Scientist: How does an antibody grip a helical surface where hydrophobic side chains lie among acidic and basic ones, whose charges are costly to bury unpaired? The target is a RelE/StbE family addiction module toxin from Rhizobium.

Target sequence: MKLLWSAKAASDRKRAIQFIADKNVGAAIGQLDEIERQTDFLIDQPEIGRPGRIDGTRELVISRTSLIVIYRVRQKLKQVEILRLVHGAQKWPPKS

Starting antibody Fv: VH: QVQLVQSGAEVKKPGASVKVSCKASGYEFTDYRMNWVRQAPRQGLEWMGKIYPLLGLARYAQKFKDRVTMTRDTSTSTVYMELSSLRSEDTAVYYCARQERFPYGSALLYWGQGTLVTVSS VL: DIVMTQTPLSLSVTPGQPASISCRSSESLVYKNGTNWLYWYLHKPGQPPQLLIYLFSKRASGVPDRFSGSGSGTDFTLKISRVEAEDVGVYYCMQTMGETYTFGGGTKVEIK

Backbone model:
Amino acid sequence: MKLLWSAKAASDRKRAIQFIADKNVGAAIGQLDEIERQTDFLIDQPEIGRPGRIDGTRELVISRTSLIVIYRVRQKLKQVEILRLVHGAQKWPPKS
Amino acid sequence: QVQLVQSGAEVKKPGASVKVSCKASGYEFTDYRMNWVRQAPRQGLEWMGKIYPLLGLARYAQKFKDRVTMTRDTSTSTVYMELSSLRSEDTAVYYCARQERFPYGSALLYWGQGTLVTVSS
Amino acid sequence: DIVMTQTPLSLSVTPGQPASISCRSSESLVYKNGTNWLYWYLHKPGQPPQLLIYLFSKRASGVPDRFSGSGSGTDFTLKISRVEAEDVGVYYCMQTMGETYTFGGGTKVEIK
Repeated sequence: MKLLWSAKAASDRKRAIQFIADKNVGAAIGQLDEIERQTDFLIDQPEIGRPGRIDGTRELVISRTSLIVIYRVRQKLKQVEILRLVHGAQKWPPKS
Repeated sequence: QVQLVQSGAEVKKPGASVKVSCKASGYEFTDYRMNWVRQAPRQGLEWMGKIYPLLGLARYAQKFKDRVTMTRDTSTSTVYMELSSLRSEDTAVYYCARQERFPYGSALLYWGQGTLVTVSS
Repeated sequence: DIVMTQTPLSLSVTPGQPASISCRSSESLVYKNGTNWLYWYLHKPGQPPQLLIYLFSKRASGVPDRFSGSGSGTDFTLKISRVEAEDVGVYYCMQTMGETYTFGGGTKVEIK
């Protein structure tokens, strides 16, 4: 499987890490490391996340952080696509 | 093509500081971490630290944390490593190396050519 | 910091013979998914280090298949099935499991 970060998810990651880094650089680096290590699990085990609140998505809780990765599995393309990165306290899905 | 080009050799006296530059080209500079590694004569490779260029965040090896500062300039795609309070055992070749991403883990695949820093009285 | 211990410190090898280098870590390098965060480099004088093996067992592009990596957890081995003159240099293991990275002390390989 290939792992892809959408533009929105990459932007989400940047904002989340910058917010933490403004207060505690060590914590920011630690959370970035955890995000990368745990999302790599999806390459080998794309089903480890729970079924997502939006149909067709799954959710991976990033342990040792308050972050949740929203992703989908594109089985025919052999791809896992990370759609969003949200804080566990955020409303998800957003009101439409 | 990925290229990392470092600043030239330097000769310093004990107690001085040195700042080595590493200019990156051939890829999106802020997508990859940059590491600094040195090799002193008759010594092994030593990891000094890494910088995340997107946010300018750095993490240092415990041995160097009180004397090293890593910075970057995104407008010139350049990282810097500054080592202060130099002593003779800091004589070494200093390398920048790009940290890879999936599927290579955190491998150091692309290296600069090295910068010799000589500390002598 | 995770301490990396390499043995032997040096090897003198007849051309065409095998060589084996051991690397031991003070902490496990295996992560939850079975990945081992261990790498092997060759450093020749006058050149930057060259990546040989990543994620303990995978050969980097362009590395001959006479190089192989194996191991798990805290014990890792680099094998060269038939040493050639171009393989002379100092070999290093490196870990990236920890928050800070560390190299082993190095193993010098020479042709006798």

Colleague: It has to match both shape and charge. The structures and binding effects here all come from computation, not experiment. Numbering is sequential along each chain, with antibody residues marked VH or VL.

Scientist: What happens with VH Arg59 to Phe plus VL Met97 to Tyr?

Colleague: The modelled interaction is about as strong as before. VH Phe59 still rests against target Ile29 but gives up the hydrogen bond to the target's Gly26 backbone. VL Tyr97 only grazes target Arg37 and Arg64, losing a backbone hydrogen bond to Arg37. A new hydrogen bond from VL Lys32 to target Gln38 may compensate. Neither replacement is kept.

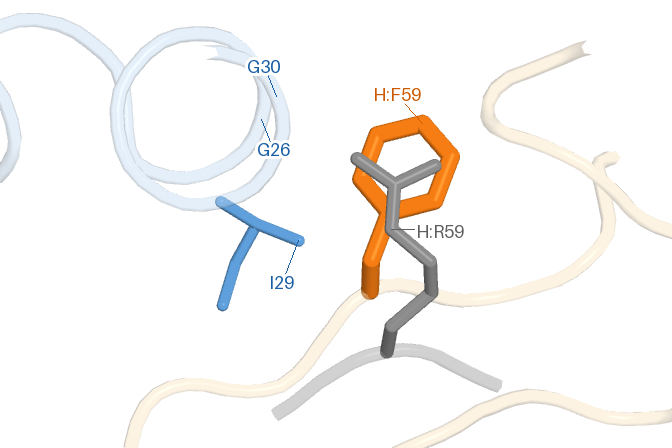
VH Arg59 to Phe near target Gly26, Ile29 and Gly30, with the old side chain gray, the new one orange and target residues blue. These views use one predicted model apiece and draw its polar contacts as dashes; the discussion ignores those that don't recur across predictions.

Scientist: And VH Ala58 to Ser?

Colleague: It is computed to be neutral. Both side chains only skim the target around Val25 and Ile29.

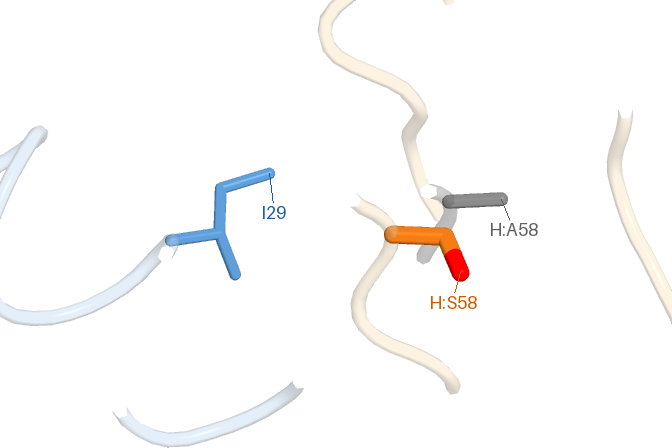
VH Ala58 to Ser beside target Ile29.

Scientist: What about VL Gly98 to Arg?

Colleague: Predicted stability hardly moves. Glycine brushes target Arg37, and arginine finds no lasting partner.

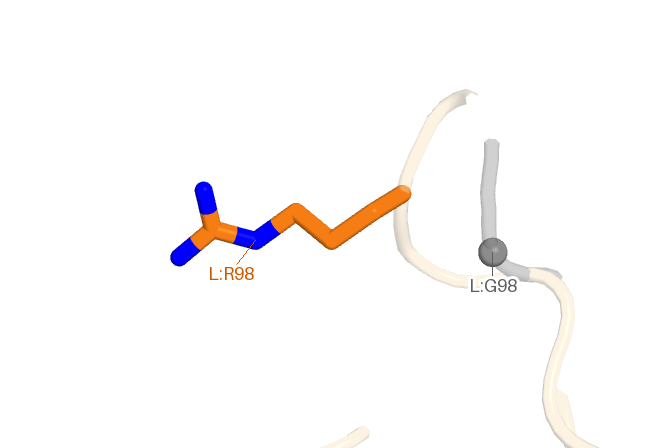
VL Gly98 to Arg, with no target residue near enough to draw.

Scientist: Suppose a candidate combines VH Arg59 to Val with VL Tyr31 to Ile.

Colleague: That is predicted to destabilize the complex. VL Tyr31 hydrogen-bonds to target Glu34 and lies against Arg37 and Phe41, whereas isoleucine retains only Phe41. The hydrogen bonds from VH Arg59 to target Gly26 and from VL Lys32 to target Ser63 also go. Losing tyrosine's ring and hydroxyl plausibly hurts, though neither replacement is isolated.

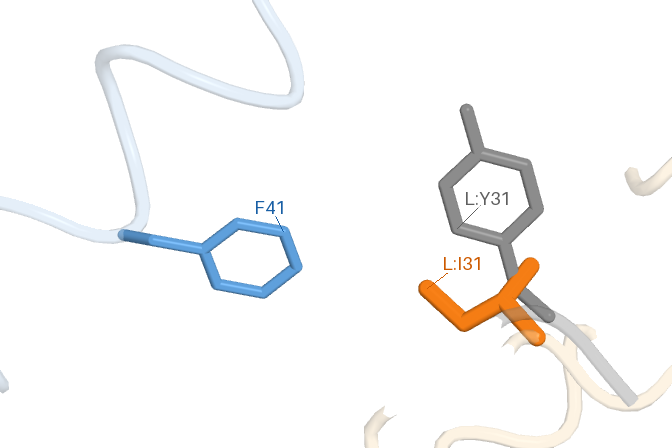
VL Tyr31 to Ile near target Phe41, with the old binder laid onto the new pose.

Scientist: How does VH Phe102 to Ser fare?

Colleague: The computed effect is negligible. The ring contacts target Asp40 and Ile43, while serine touches Asp40 and hydrogen-bonds to it, perhaps an even trade.

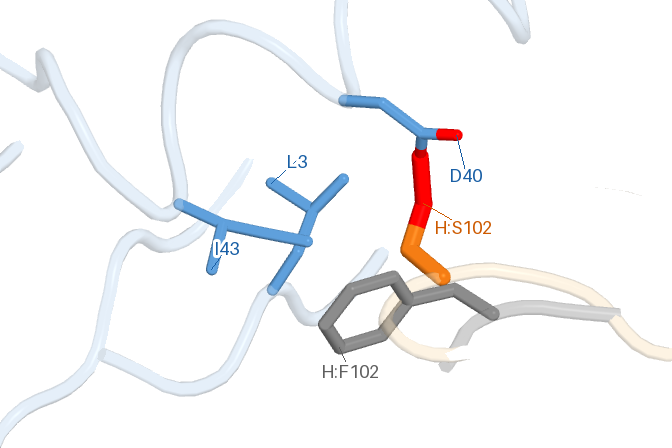
VH Phe102 to Ser with target Leu3, Asp40 and Ile43.

Scientist: And VH Leu57 to Val?

Colleague: The modelled interaction gets weaker. Leucine spans target Ala21, Val25 and Ile29, but valine misses Ala21, so reach seems to matter on this hydrophobic patch. The starting Fv remains the best design so far.

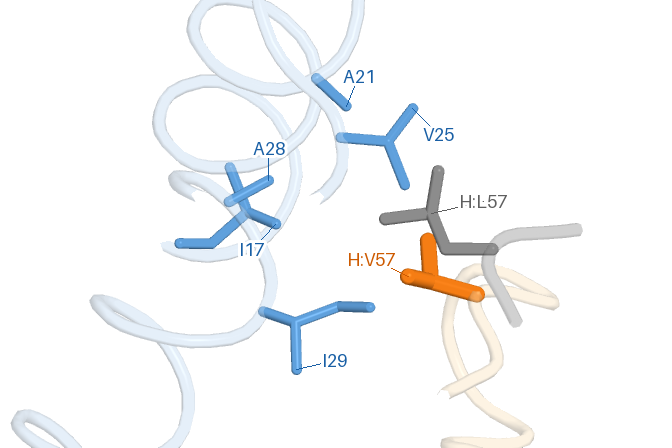
VH Leu57 to Val among target Ile17, Ala21, Val25, Ala28 and Ile29.

Scientist: What does VH Leu55 to Phe do?

Colleague: It is predicted to stabilize the complex and is carried forward. Leucine meets only target Ile17, while phenylalanine also reaches Lys14 and Leu32, probably burying more nonpolar surface with its broad ring. Elsewhere, VH Arg101 settles against target Glu36.

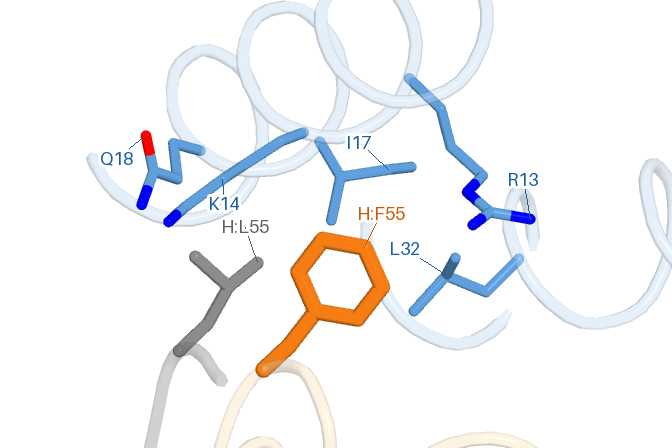
VH Leu55 to Phe with target Arg13, Lys14, Ile17, Gln18 and Leu32.

Scientist: From there, what about VL Trp37 to Ile with VL Met97 to Tyr?

Colleague: Together they are computed to be neutral, so neither stays. Isoleucine loses tryptophan's contact with target Arg37. VL Tyr97 swaps the backbone hydrogen bond to that arginine for a hydrogen bond to target Arg64, which may offset the losses.

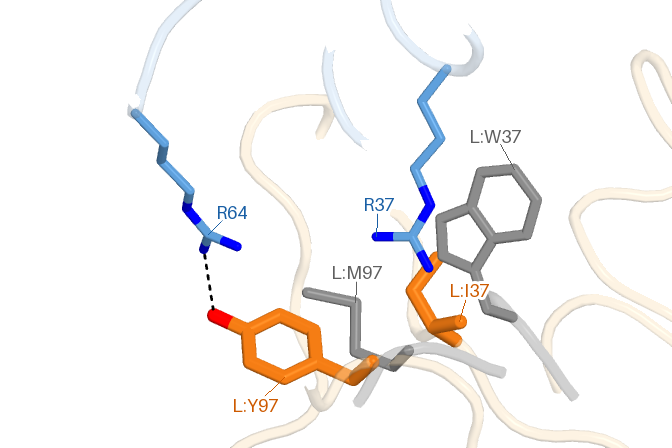
VL Met97 to Tyr and VL Trp37 to Ile beside target Arg37 and Arg64.

Scientist: And VH Asp31 to Val with VH Arg59 to Gly?

Colleague: The modelled interaction gets stronger, and both join the best design so far. The contacts don't explain why. VH Val31 just grazes target Glu36, where aspartate has no steady contact. VH Gly59 loses the hydrogen bond to target Gly26 and only brushes Ile29, which VH Leu57 also stops pressing against. Removing a negative charge near target Glu36 might help, but the credit belongs to the pair.

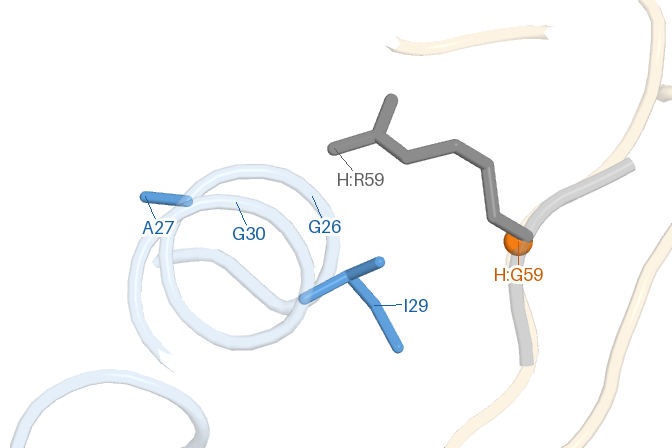
VH Arg59 to Gly near target Gly26, Ala27, Ile29 and Gly30.

Scientist: What follows from VH Lys50 to Met?

Colleague: Predicted stability is about the same, and lysine stays. Its salt bridge to target Asp33 gives way to contact with target Ile29, which VH Leu57 also regains. The hydrogen bond from VH Tyr52 moves to the backbone of target Asp33, and VL Met97 loses its backbone bond to target Arg37. Nonpolar gains may balance polar losses.

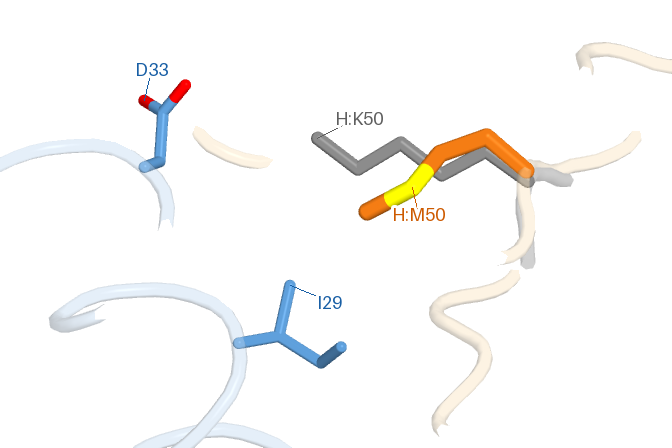
VH Lys50 to Met with target Ile29 and Asp33.

Scientist: How about VL Met97 to Glu?

Colleague: It makes no clear computed difference and isn't kept. Glutamate preserves the backbone hydrogen bond to target Arg37 and adds a salt bridge to target Arg64, but VL Tyr31 no longer leans on that Arg37. This loss, or the cost of stripping water from the charges, could cancel the gain.

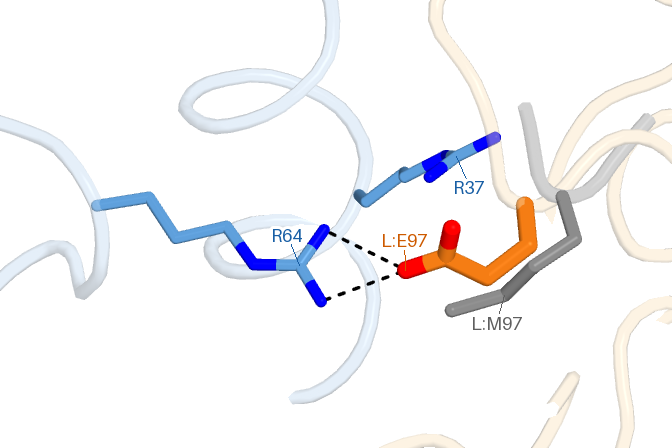
VL Met97 to Glu with target Arg37 and Arg64.

Scientist: And VH Ser106 to Glu?

Colleague: This replacement is computed to be favorable and is carried forward. Serine has no stable contact, whereas glutamate lies along target Arg37 and forms a salt bridge with it. Its length and opposite charge apparently outweigh the loss of VL Met97's backbone bond to the same arginine. VH Tyr52 also gains a hydrogen bond to the backbone of target Asp33.

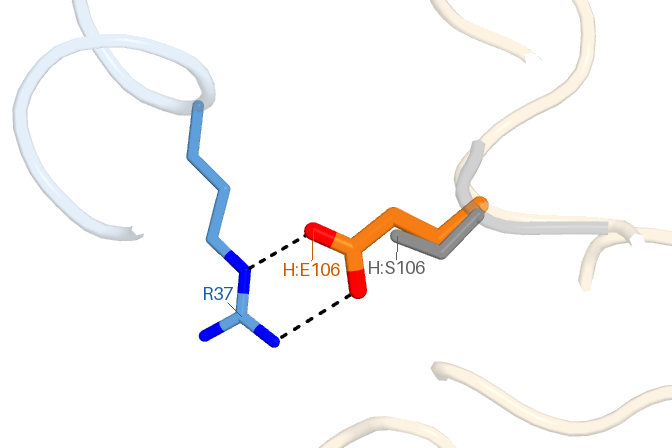
VH Ser106 to Glu beside target Arg37.

Scientist: What if VH Lys50 to Met comes with VH Glu106 to Gly?

Colleague: The combination is computed to be unfavorable and is dropped. The salt bridges these positions make to target Asp33 and Arg37 vanish, as does VH Tyr52's bond to that aspartate's side chain. VH Arg33 now sits near target Arg37, a like charge. Since VH Met50 alone is neutral in an earlier candidate, I suspect the missing glutamate, although methionine here scarcely reaches target Ile29.

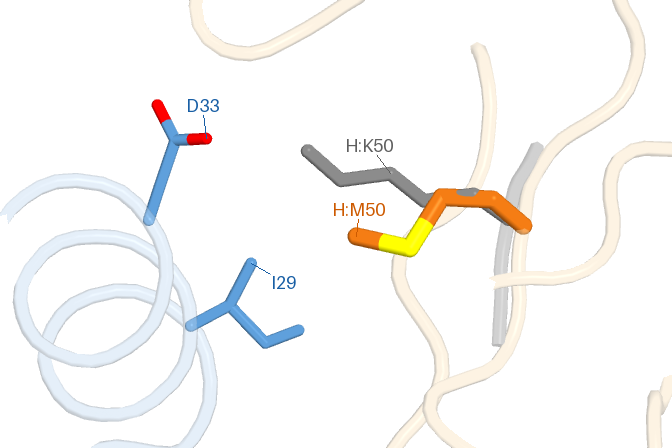
VH Lys50 to Met near target Ile29 and Asp33.

Scientist: What about VL Lys32 to Gln?

Colleague: The modelled interaction holds level, so lysine remains. Glutamine touches target Gln38 but lacks lysine's hydrogen bonds to Gln38 and Ser63, suggesting that they add little net stability.

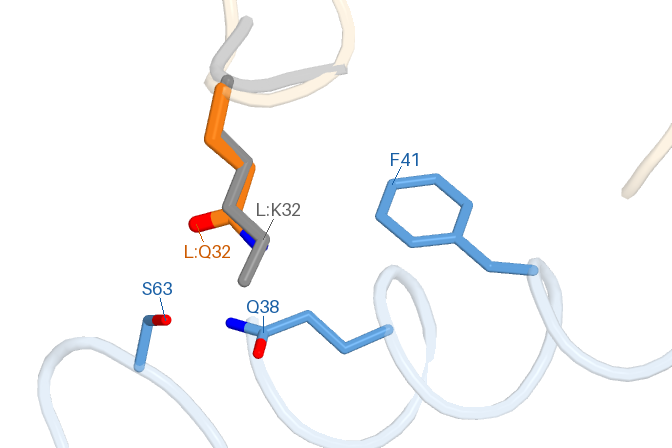
VL Lys32 to Gln with target Gln38, Phe41 and Ser63.

Scientist: And VH Lys50 to Asp with VH Gly59 to Ser?

Colleague: That candidate is predicted to destabilize the complex greatly and is set aside. Its placement on the target is too uncertain to read new contacts. Beforehand, VH Lys50 pairs with target Asp33 and VH Gly59 skims target Ile29. An aspartate facing another would plausibly repel it, but serine's share is unknown.

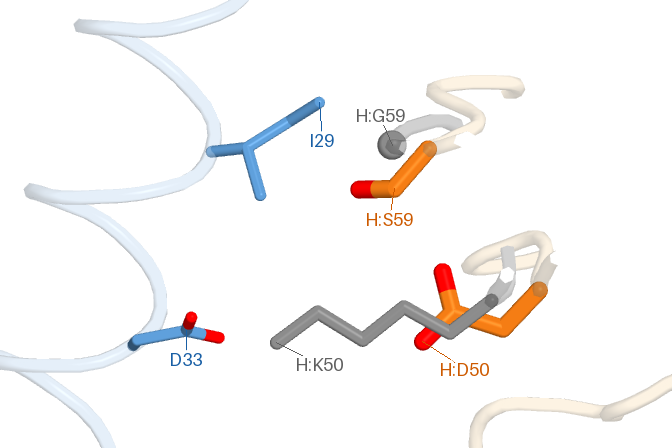
VH Lys50 to Asp and VH Gly59 to Ser with target Ile29 and Asp33.

Scientist: What does VL Phe56 to Ala do?

Colleague: Predicted stability is essentially unchanged, and it isn't adopted. Neither side chain engages the target consistently.

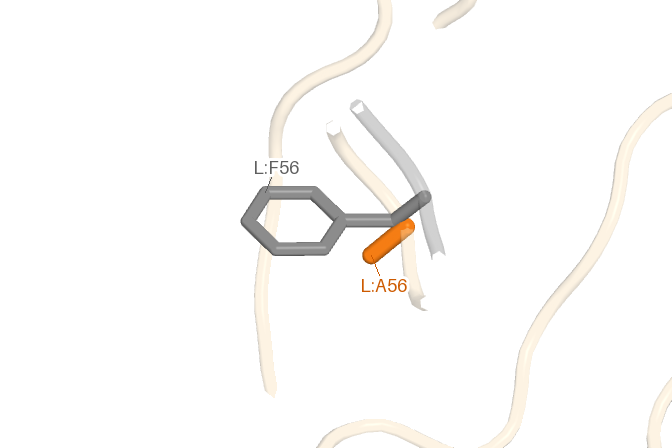
VL Phe56 to Ala, with no target residue close enough to show.

Scientist: Which design comes out best overall?

Colleague: The one carrying VH Asp31 to Val, VH Leu55 to Phe, VH Arg59 to Gly and VH Ser106 to Glu. Its modelled interaction is far stronger than the starting Fv's, and its interface is confidently predicted.

Its sequence: VH: QVQLVQSGAEVKKPGASVKVSCKASGYEFTVYRMNWVRQAPRQGLEWMGKIYPLFGLAGYAQKFKDRVTMTRDTSTSTVYMELSSLRSEDTAVYYCARQERFPYGEALLYWGQGTLVTVSS VL: DIVMTQTPLSLSVTPGQPASISCRSSESLVYKNGTNWLYWYLHKPGQPPQLLIYLFSKRASGVPDRFSGSGSGTDFTLKISRVEAEDVGVYYCMQTMGETYTFGGGTKVEIK

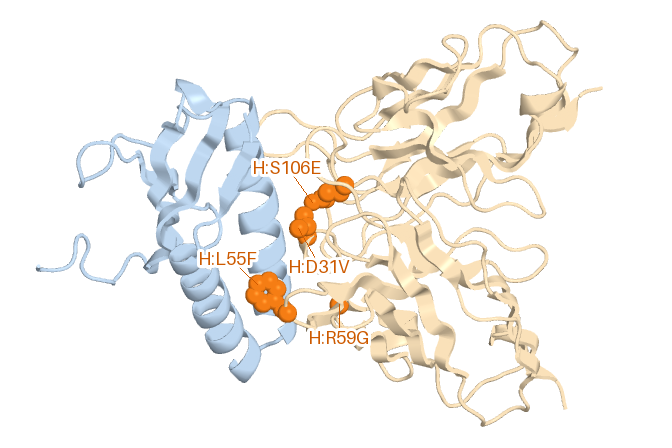
The whole final complex, with the target pale blue, the binder pale orange and side chains that differ from the start as orange spheres.

Scientist: So what does this target want from a binder?

Colleague: The predictions favor hydrophobic side chains with enough reach: a ring at VH Phe55 over target Ile17 and Leu32, and VH Leu57 extending to target Ala21. Tyrosines combine packing with hydrogen bonding, VH Tyr52 around target Ile29 and Asp33, and VL Tyr31 around target Glu34 and Phe41.

They also favor complementary charge. VH Glu106 pairs with target Arg37, while VH Arg33, VH Lys50 and VH Arg101 meet the target's acidic run of Asp33, Glu36 and Asp40. VH Val31 and VH Gly59 are favored together, for unclear reasons. An added salt bridge need not help, as VL Glu97 shows.

They argue against shortening VH Leu57 and, on the evidence of paired replacements only, against losing VL Tyr31 or VH Glu106, or putting an acid in place of VH Lys50.